# A nanobody on the acidic face of a GNAT acetyltransferase

## The target and its site

The target is a GNAT family N-acetyltransferase from Alphaproteobacteria, or possibly one domain of it. Enzymes of this family typically move an acetyl group from acetyl-CoA onto an amine.

Target sequence: MTPSSDDTTNQGASNQADGNADTGREVSDAYIQPAGRLDAPVIAALQNDVFPAEPWSESDVASLIQGPGAIAFLANGRDFGEVMPLGFVLARVAADEAEILTLGVLEDVRRKGLGRRLVESVADKARAQGAQRLHLEVAARNTAARDLYANRQFTEVGRRQNYYDDHGDGPDDAILLSRDLR

The binder is a nanobody of 123 residues, numbered here sequentially along the chain rather than by an antibody scheme.

Starting nanobody: QVQLVETGGGLVQAGGSLRLSCAASGSTSRVVQMGWFRQAPGKEREFVATIRLRSGLPYYADSVKGRFTISRDNGKNMVYLQMHSLKPEDTAIYYCAAFALVSDGSGDVTEYWGQGTQVTVSS

A model of the two together, with the target as the first chain:
Amino acid sequence: MTPSSDDTTNQGASNQADGNADTGREVSDAYIQPAGRLDAPVIAALQNDVFPAEPWSESDVASLIQGPGAIAFLANGRDFGEVMPLGFVLARVAADEAEILTLGVLEDVRRKGLGRRLVESVADKARAQGAQRLHLEVAARNTAARDLYANRQFTEVGRRQNYYDDHGDGPDDAILLSRDLR
Amino acid sequence: QVQLVETGGGLVQAGGSLRLSCAASGSTSRVVQMGWFRQAPGKEREFVATIRLRSGLPYYADSVKGRFTISRDNGKNMVYLQMHSLKPEDTAIYYCAAFALVSDGSGDVTEYWGQGTQVTVSS
């Protein structure tokens, strides 16, 4: 399933992406790996952890991963001495355009650079698949995600006023961001 | 400010089953993960299982995979450890733990621990 344009969920918070600042749990062994259809249950669980107001079903994630031009990655690392998934990204390439559909890092391991690494992995894969630009939408109030993307060469190219539902803070704008991959 | 109370420990024969419960109270809104750790006499405390409270995503130590199941009931602030096919080497004090986000946005967690419940598996 594509990311919903249906405003029953918090689509503007598609990213609780991580910056490089804080001391949380150790992620020194973390690595980014391609994800496939069999990872859909894990990706759905991560989506539901990071964006609890915007749950996705396993079948919808599986459909997105199997779709044409799909790109998916997991960030895996160590917690309590065990290897576990810590973050994810889903994206799609169509012709010369790519779009990040969702990107998330577990809240207790954010600010360790995982969000940055996931974005760069998508950018590299999308470029290799012929994409010349990488797009996404983010809520105007999601300043952490906007800062991540500004630091990854994204610039604002559009804005939709009052696009996202009022979840107690009033309506929120959708900011369309774009990055040149060439 | 999180208090954890374990129940359900006891004596059981090898091959048997036992269910541990952990009740969390206090300032629980920032708890993102809860789990079970165990400590046998003379050994270091070791990881058994955790669960992400928002998603229900579980993680298990290799030694308990397929035999133990962790679950949660967020409405009651409860986490459970269902143990099957118990072995004498599962004998330990089992501690409930909760990991709560520090309010500064750092991603750091504060660890909270219960007092433990004894599980003894006899041959």

The site combines a helix carrying A45 and D49, a strand running through F80, E82 and M84, and a loop with L106, E107 and D108. It is greasy in the middle and acidic around it. In the starting model, the binder's V32, R52 and L101 meet D108, its F37, F47, T50 and F99 crowd around F80, and its S55 and L57 reach the helix. Structures and outcomes alike are computed, and no experiment has confirmed any of them.

## CDR3 beside F80 and the acidic loop

The first candidate carries L101N. L101 sits in the binder's CDR3 and lies against the target's E107 and D108. With asparagine there, predicted binding is much weaker, so the starting design remains the template. The model no longer places the binder with confidence, which leaves no new contacts to interpret. Asparagine is polar and smaller than leucine, so a loss of nonpolar contact is a plausible cause.

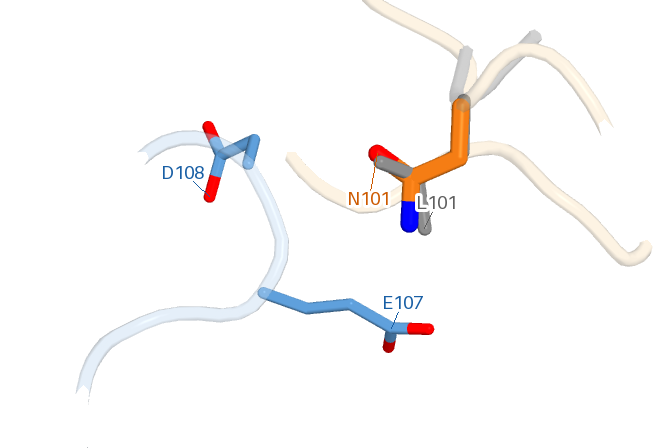
Close-up of L101N, with the variant laid onto the earlier pose: old side chain gray, new one orange, target residues E107 and D108 blue. Each close-up shows one of several predicted models, with close polar atoms joined by dashes; a bond that most other predictions lack is treated as absent in the text.

The next mutation is F99W, also in CDR3, where F99 rests on the target's F80. This candidate scores about level with the template, which is kept. W99 still covers F80. Elsewhere, the binder's Y59 gains a hydrogen bond to the backbone of P85, while S55 loses its hydrogen bond to D49. One aromatic ring replaces another, which probably explains why so little changes.

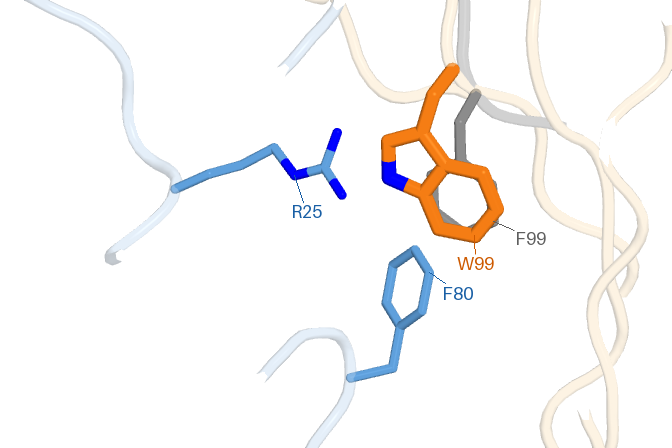
Close-up of F99W, with the target's R25 and F80.

## CDR2 between the helix and the strand

R52Y moves to CDR2. R52 forms salt bridges with the target's D49 and D108 and also touches L106, although the target's own R25, a like charge, is nearby. The predicted effect is strongly negative, and the template stands. Again the binder has no reliable placement, so there are no contacts to compare. Tyrosine carries no positive charge to pair with the two aspartates, which likely contributes.

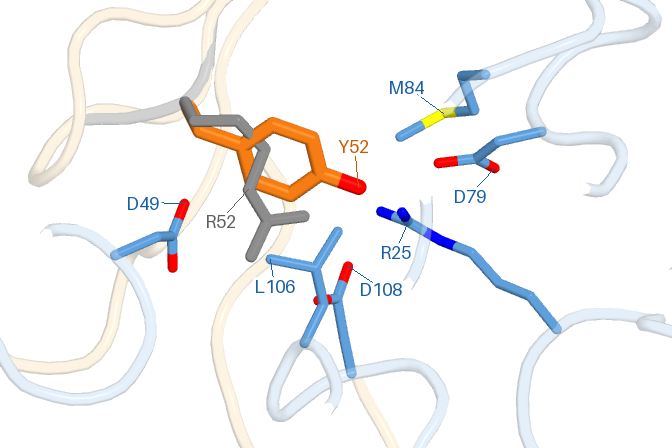
Close-up of R52Y, with the variant laid onto the earlier pose, and the target's R25, D49, D79, M84, L106 and D108.

Y59W comes next, at the other end of CDR2, where Y59 leans on the target's M84. This candidate ranks higher than the template and replaces it. The binder shifts a little, and W59 now touches V83, M84 and P85 while its side chain hydrogen-bonds to the backbone of V83. Tryptophan offers a larger aromatic surface than tyrosine, which fits the broader contact with the strand.

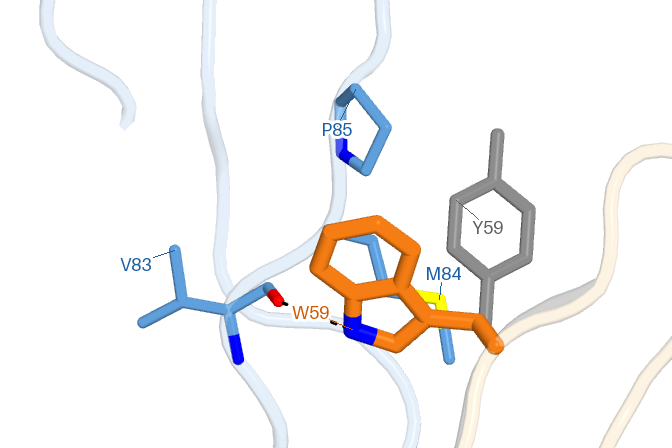
Close-up of Y59W, with the old binder laid onto the new pose, and the target's V83, M84 and P85.

The same position is then changed again, by W59V, which puts all of those strand contacts at stake. The candidate scores below the template, so W59 stays. V59 reaches only M84, the pose shifts, and two contacts with D49 disappear: the close packing of R52 and the hydrogen bond from S55. Valine is small and cannot hydrogen-bond through its side chain, so it probably cannot span the strand as tryptophan does.

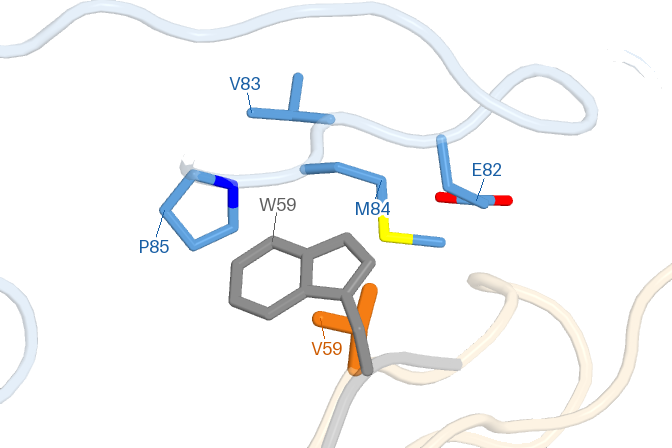
Close-up of W59V, with the target's E82, V83, M84 and P85.

## The far side of CDR3, and CDR1

S106D lies in a part of CDR3 away from F80, where S106 makes only slight contact with the target's R110 and R111. Predicted binding is essentially unchanged, and the mutation is not carried forward. D106 does form a salt bridge with R111, as opposite charges should, and the pose shifts. The contacts do not show why this new pairing brings no gain.

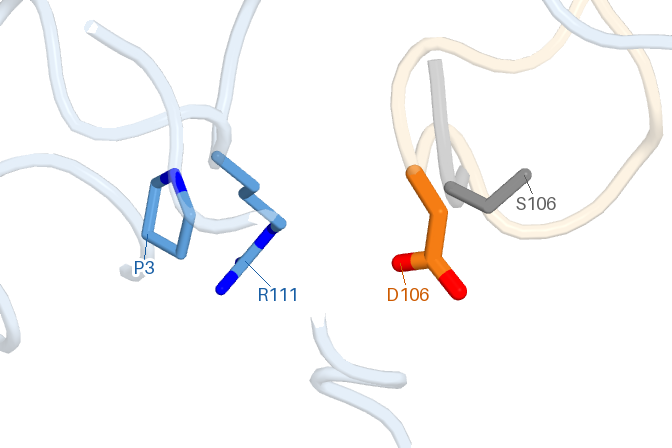
Close-up of S106D, with the target's P3 and R111.

Q33V is in CDR1. In the template, Q33 makes light contact with the target's F80. The candidate ranks lower, and the template is retained. V33 leaves F80 for faint contact with R25 and D108, and the pose shifts, though the binder's R54 picks up contact with P52. Valine has no polar group to offer this charged neighborhood, which may be part of the loss.

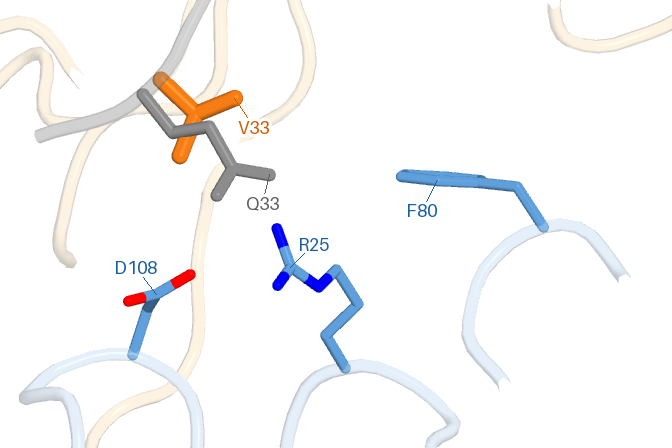
Close-up of Q33V, with the target's R25, F80 and D108.

## CDR2 and CDR3 around D108

R52K returns to the arginine that bridges the target's D49 and D108 and touches L106, this time preserving the positive charge. Even so, predicted binding is far weaker, and the template holds. The binder's placement is once more uncertain, so the contacts cannot explain the drop. Charge alone appears not to be enough; lysine lacks arginine's broad, flat charged group, which can engage more than one partner.

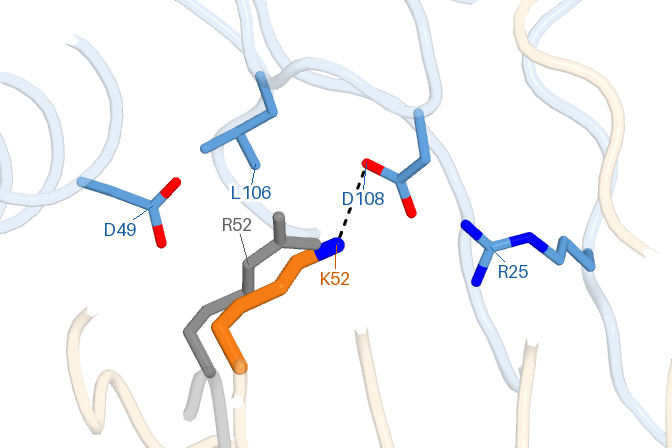
Close-up of R52K, with the target's R25, D49, L106 and D108.

F99K puts a lysine where F99 covers the target's F80. The predicted effect is positive, and this candidate becomes the new template. K99 forms salt bridges with D79 and D108 while still lying against F80. The pose shifts and other contacts rearrange: T50 moves from F80 to M84, F47 leaves F80, A97 reaches it, R54 touches P52, and R52 keeps its salt bridge to D49 but packs less closely there. The likeliest reason for the gain is that a positive charge now sits among acidic residues.

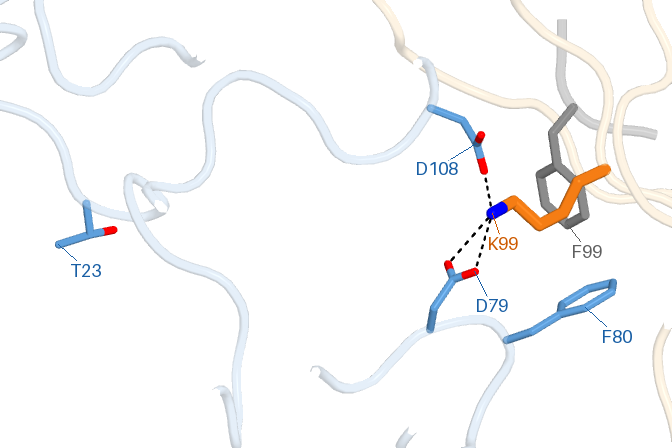
Close-up of F99K, with the target's T23, D79, F80 and D108.

R52M tests a long but uncharged side chain at position 52, where arginine still pairs with D49 and D108 and touches L106. The candidate falls far below the template, which is unchanged. The model now puts the binder in a different pose, with M52 only grazing the target's Q33, D39, L74 and N76. Methionine can fill space but cannot pair with aspartate, so the original placement probably loses an anchor.

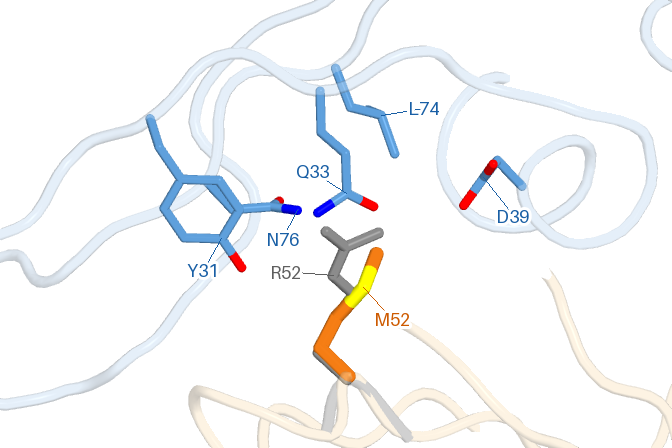
Close-up of R52M, with the old binder laid onto the new pose, and the target's Y31, Q33, D39, L74 and N76.

R52V puts a short, nonpolar side chain in place of the same arginine and its same contacts. This too ranks much lower, and R52 is kept. The pose is again a different one, and V52 has just a glancing contact with the target's Y31. As with methionine, the missing charge is a reasonable explanation.

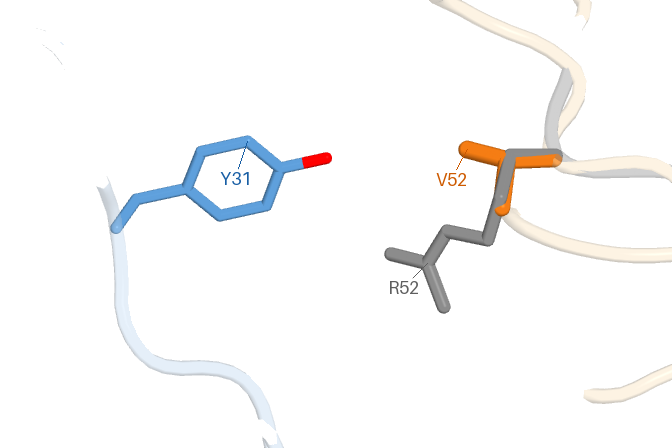
Close-up of R52V, with the old binder laid onto the new pose, and the target's Y31.

## The two ends of CDR2

R54S concerns the neighboring arginine. In the template, the side chain of R54 hydrogen-bonds to the backbone of D49 and lies against D49 and P52. With serine, the candidate scores far below the template and is dropped. S54 keeps only a trace of contact with D49 and none with P52. Serine is much shorter than arginine, so lost reach is the simplest reading.

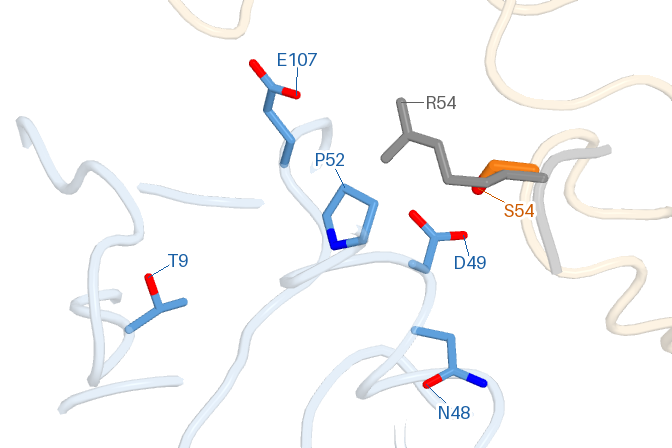
Close-up of R54S, with the target's T9, N48, D49, P52 and E107.

W59F keeps an aromatic ring at position 59, where W59 touches M84 and P85 and its side chain hydrogen-bonds to the backbone of V83. Predicted binding is much weaker, and tryptophan stays in the template. F59 still covers M84 and P85, but the hydrogen bond to V83 is gone; nearby, T50 gains contact with F80 as A97 loses it. Phenylalanine cannot make a side-chain hydrogen bond, and that loss may account for much of the drop.

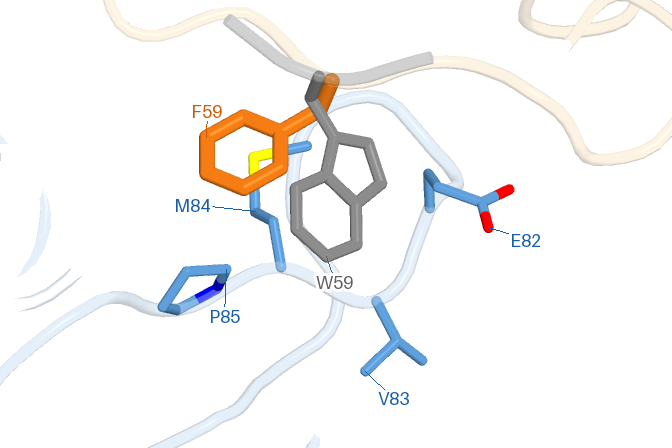
Close-up of W59F, with the target's E82, V83, M84 and P85.

## CDR1 and CDR2 on either side of the site

Q33R goes back to CDR1, where Q33 now rests on the target's F80. This candidate scores above the template and takes its place. R33 stays on F80 and adds a salt bridge with D79; T50 regains contact with F80, while E111 of the binder gives it up. The added charge pairing with D79 is the probable source of the improvement.

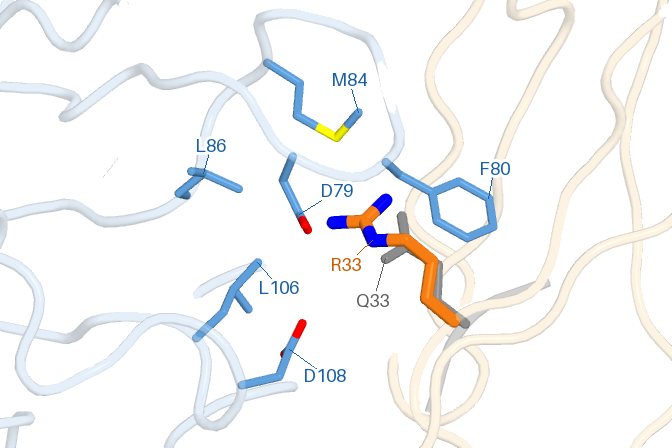
Close-up of Q33R, with the target's D79, F80, M84, L86, L106 and D108.

R54Q revisits the arginine that contacts D49 and P52 and hydrogen-bonds to the backbone of D49. The candidate ranks about even with the template, and R54 is retained. Q54 holds on to both D49 and P52, although the hydrogen bond is no longer seen. Glutamine is uncharged but longer than serine, which suggests that reach matters more here than charge.

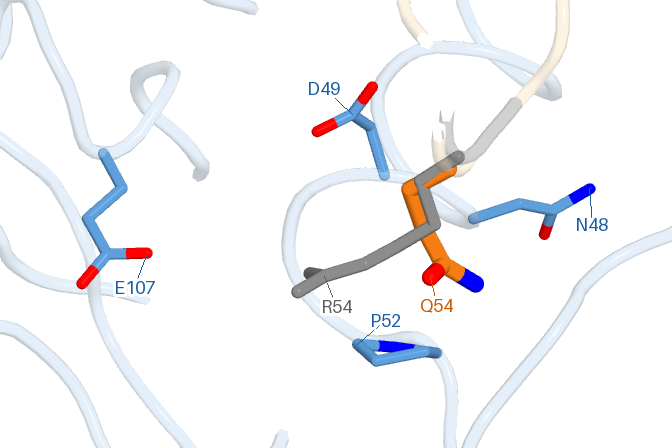
Close-up of R54Q, with the target's N48, D49, P52 and E107.

The best design overall therefore carries Q33R/Y59W/F99K, and its predicted binding is far stronger than that of the starting nanobody.

Final nanobody: QVQLVETGGGLVQAGGSLRLSCAASGSTSRVVRMGWFRQAPGKEREFVATIRLRSGLPWYADSVKGRFTISRDNGKNMVYLQMHSLKPEDTAIYYCAAKALVSDGSGDVTEYWGQGTQVTVSS

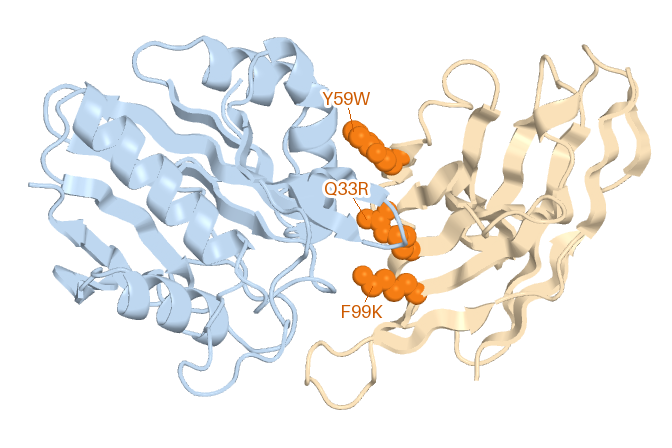
The whole final complex, with the target pale blue, the binder pale orange and the side chains that differ from the start shown as orange spheres.

## What this site asks of a binder

The predictions favor a binder that sets positive charge against the acidic residues and keeps nonpolar or aromatic surface on the strand. Position 52 is the most demanding: it wants arginine, pairing with D49 and D108, and tyrosine, lysine, methionine and valine all fare far worse. Since lysine fails too, a positive charge there does not seem sufficient.

Position 59 favors tryptophan, which covers M84 and P85 and hydrogen-bonds to the backbone of V83. Tyrosine ranks below it, as do valine and phenylalanine. Position 99 tolerates either large aromatic ring on F80, but lysine scores better, plausibly because it also reaches D79 and D108. Position 33 favors arginine, which touches F80 and pairs with D79, over glutamine, and glutamine over valine.

Position 54 needs length more than charge: arginine and glutamine score alike, while serine is too short to hold P52. At position 101, leucine against E107 and D108 is much preferred to asparagine, the only alternative tried. Position 106 matters little, even when aspartate finds a salt bridge with R111.

What to avoid, on these predictions, is trimming CDR2 side chains that reach the target, giving up the charge at position 52, or placing a small nonpolar residue at position 33. A new salt bridge is no guarantee of a gain: those to D79 and D108 accompany better scores, while the one to R111 does not.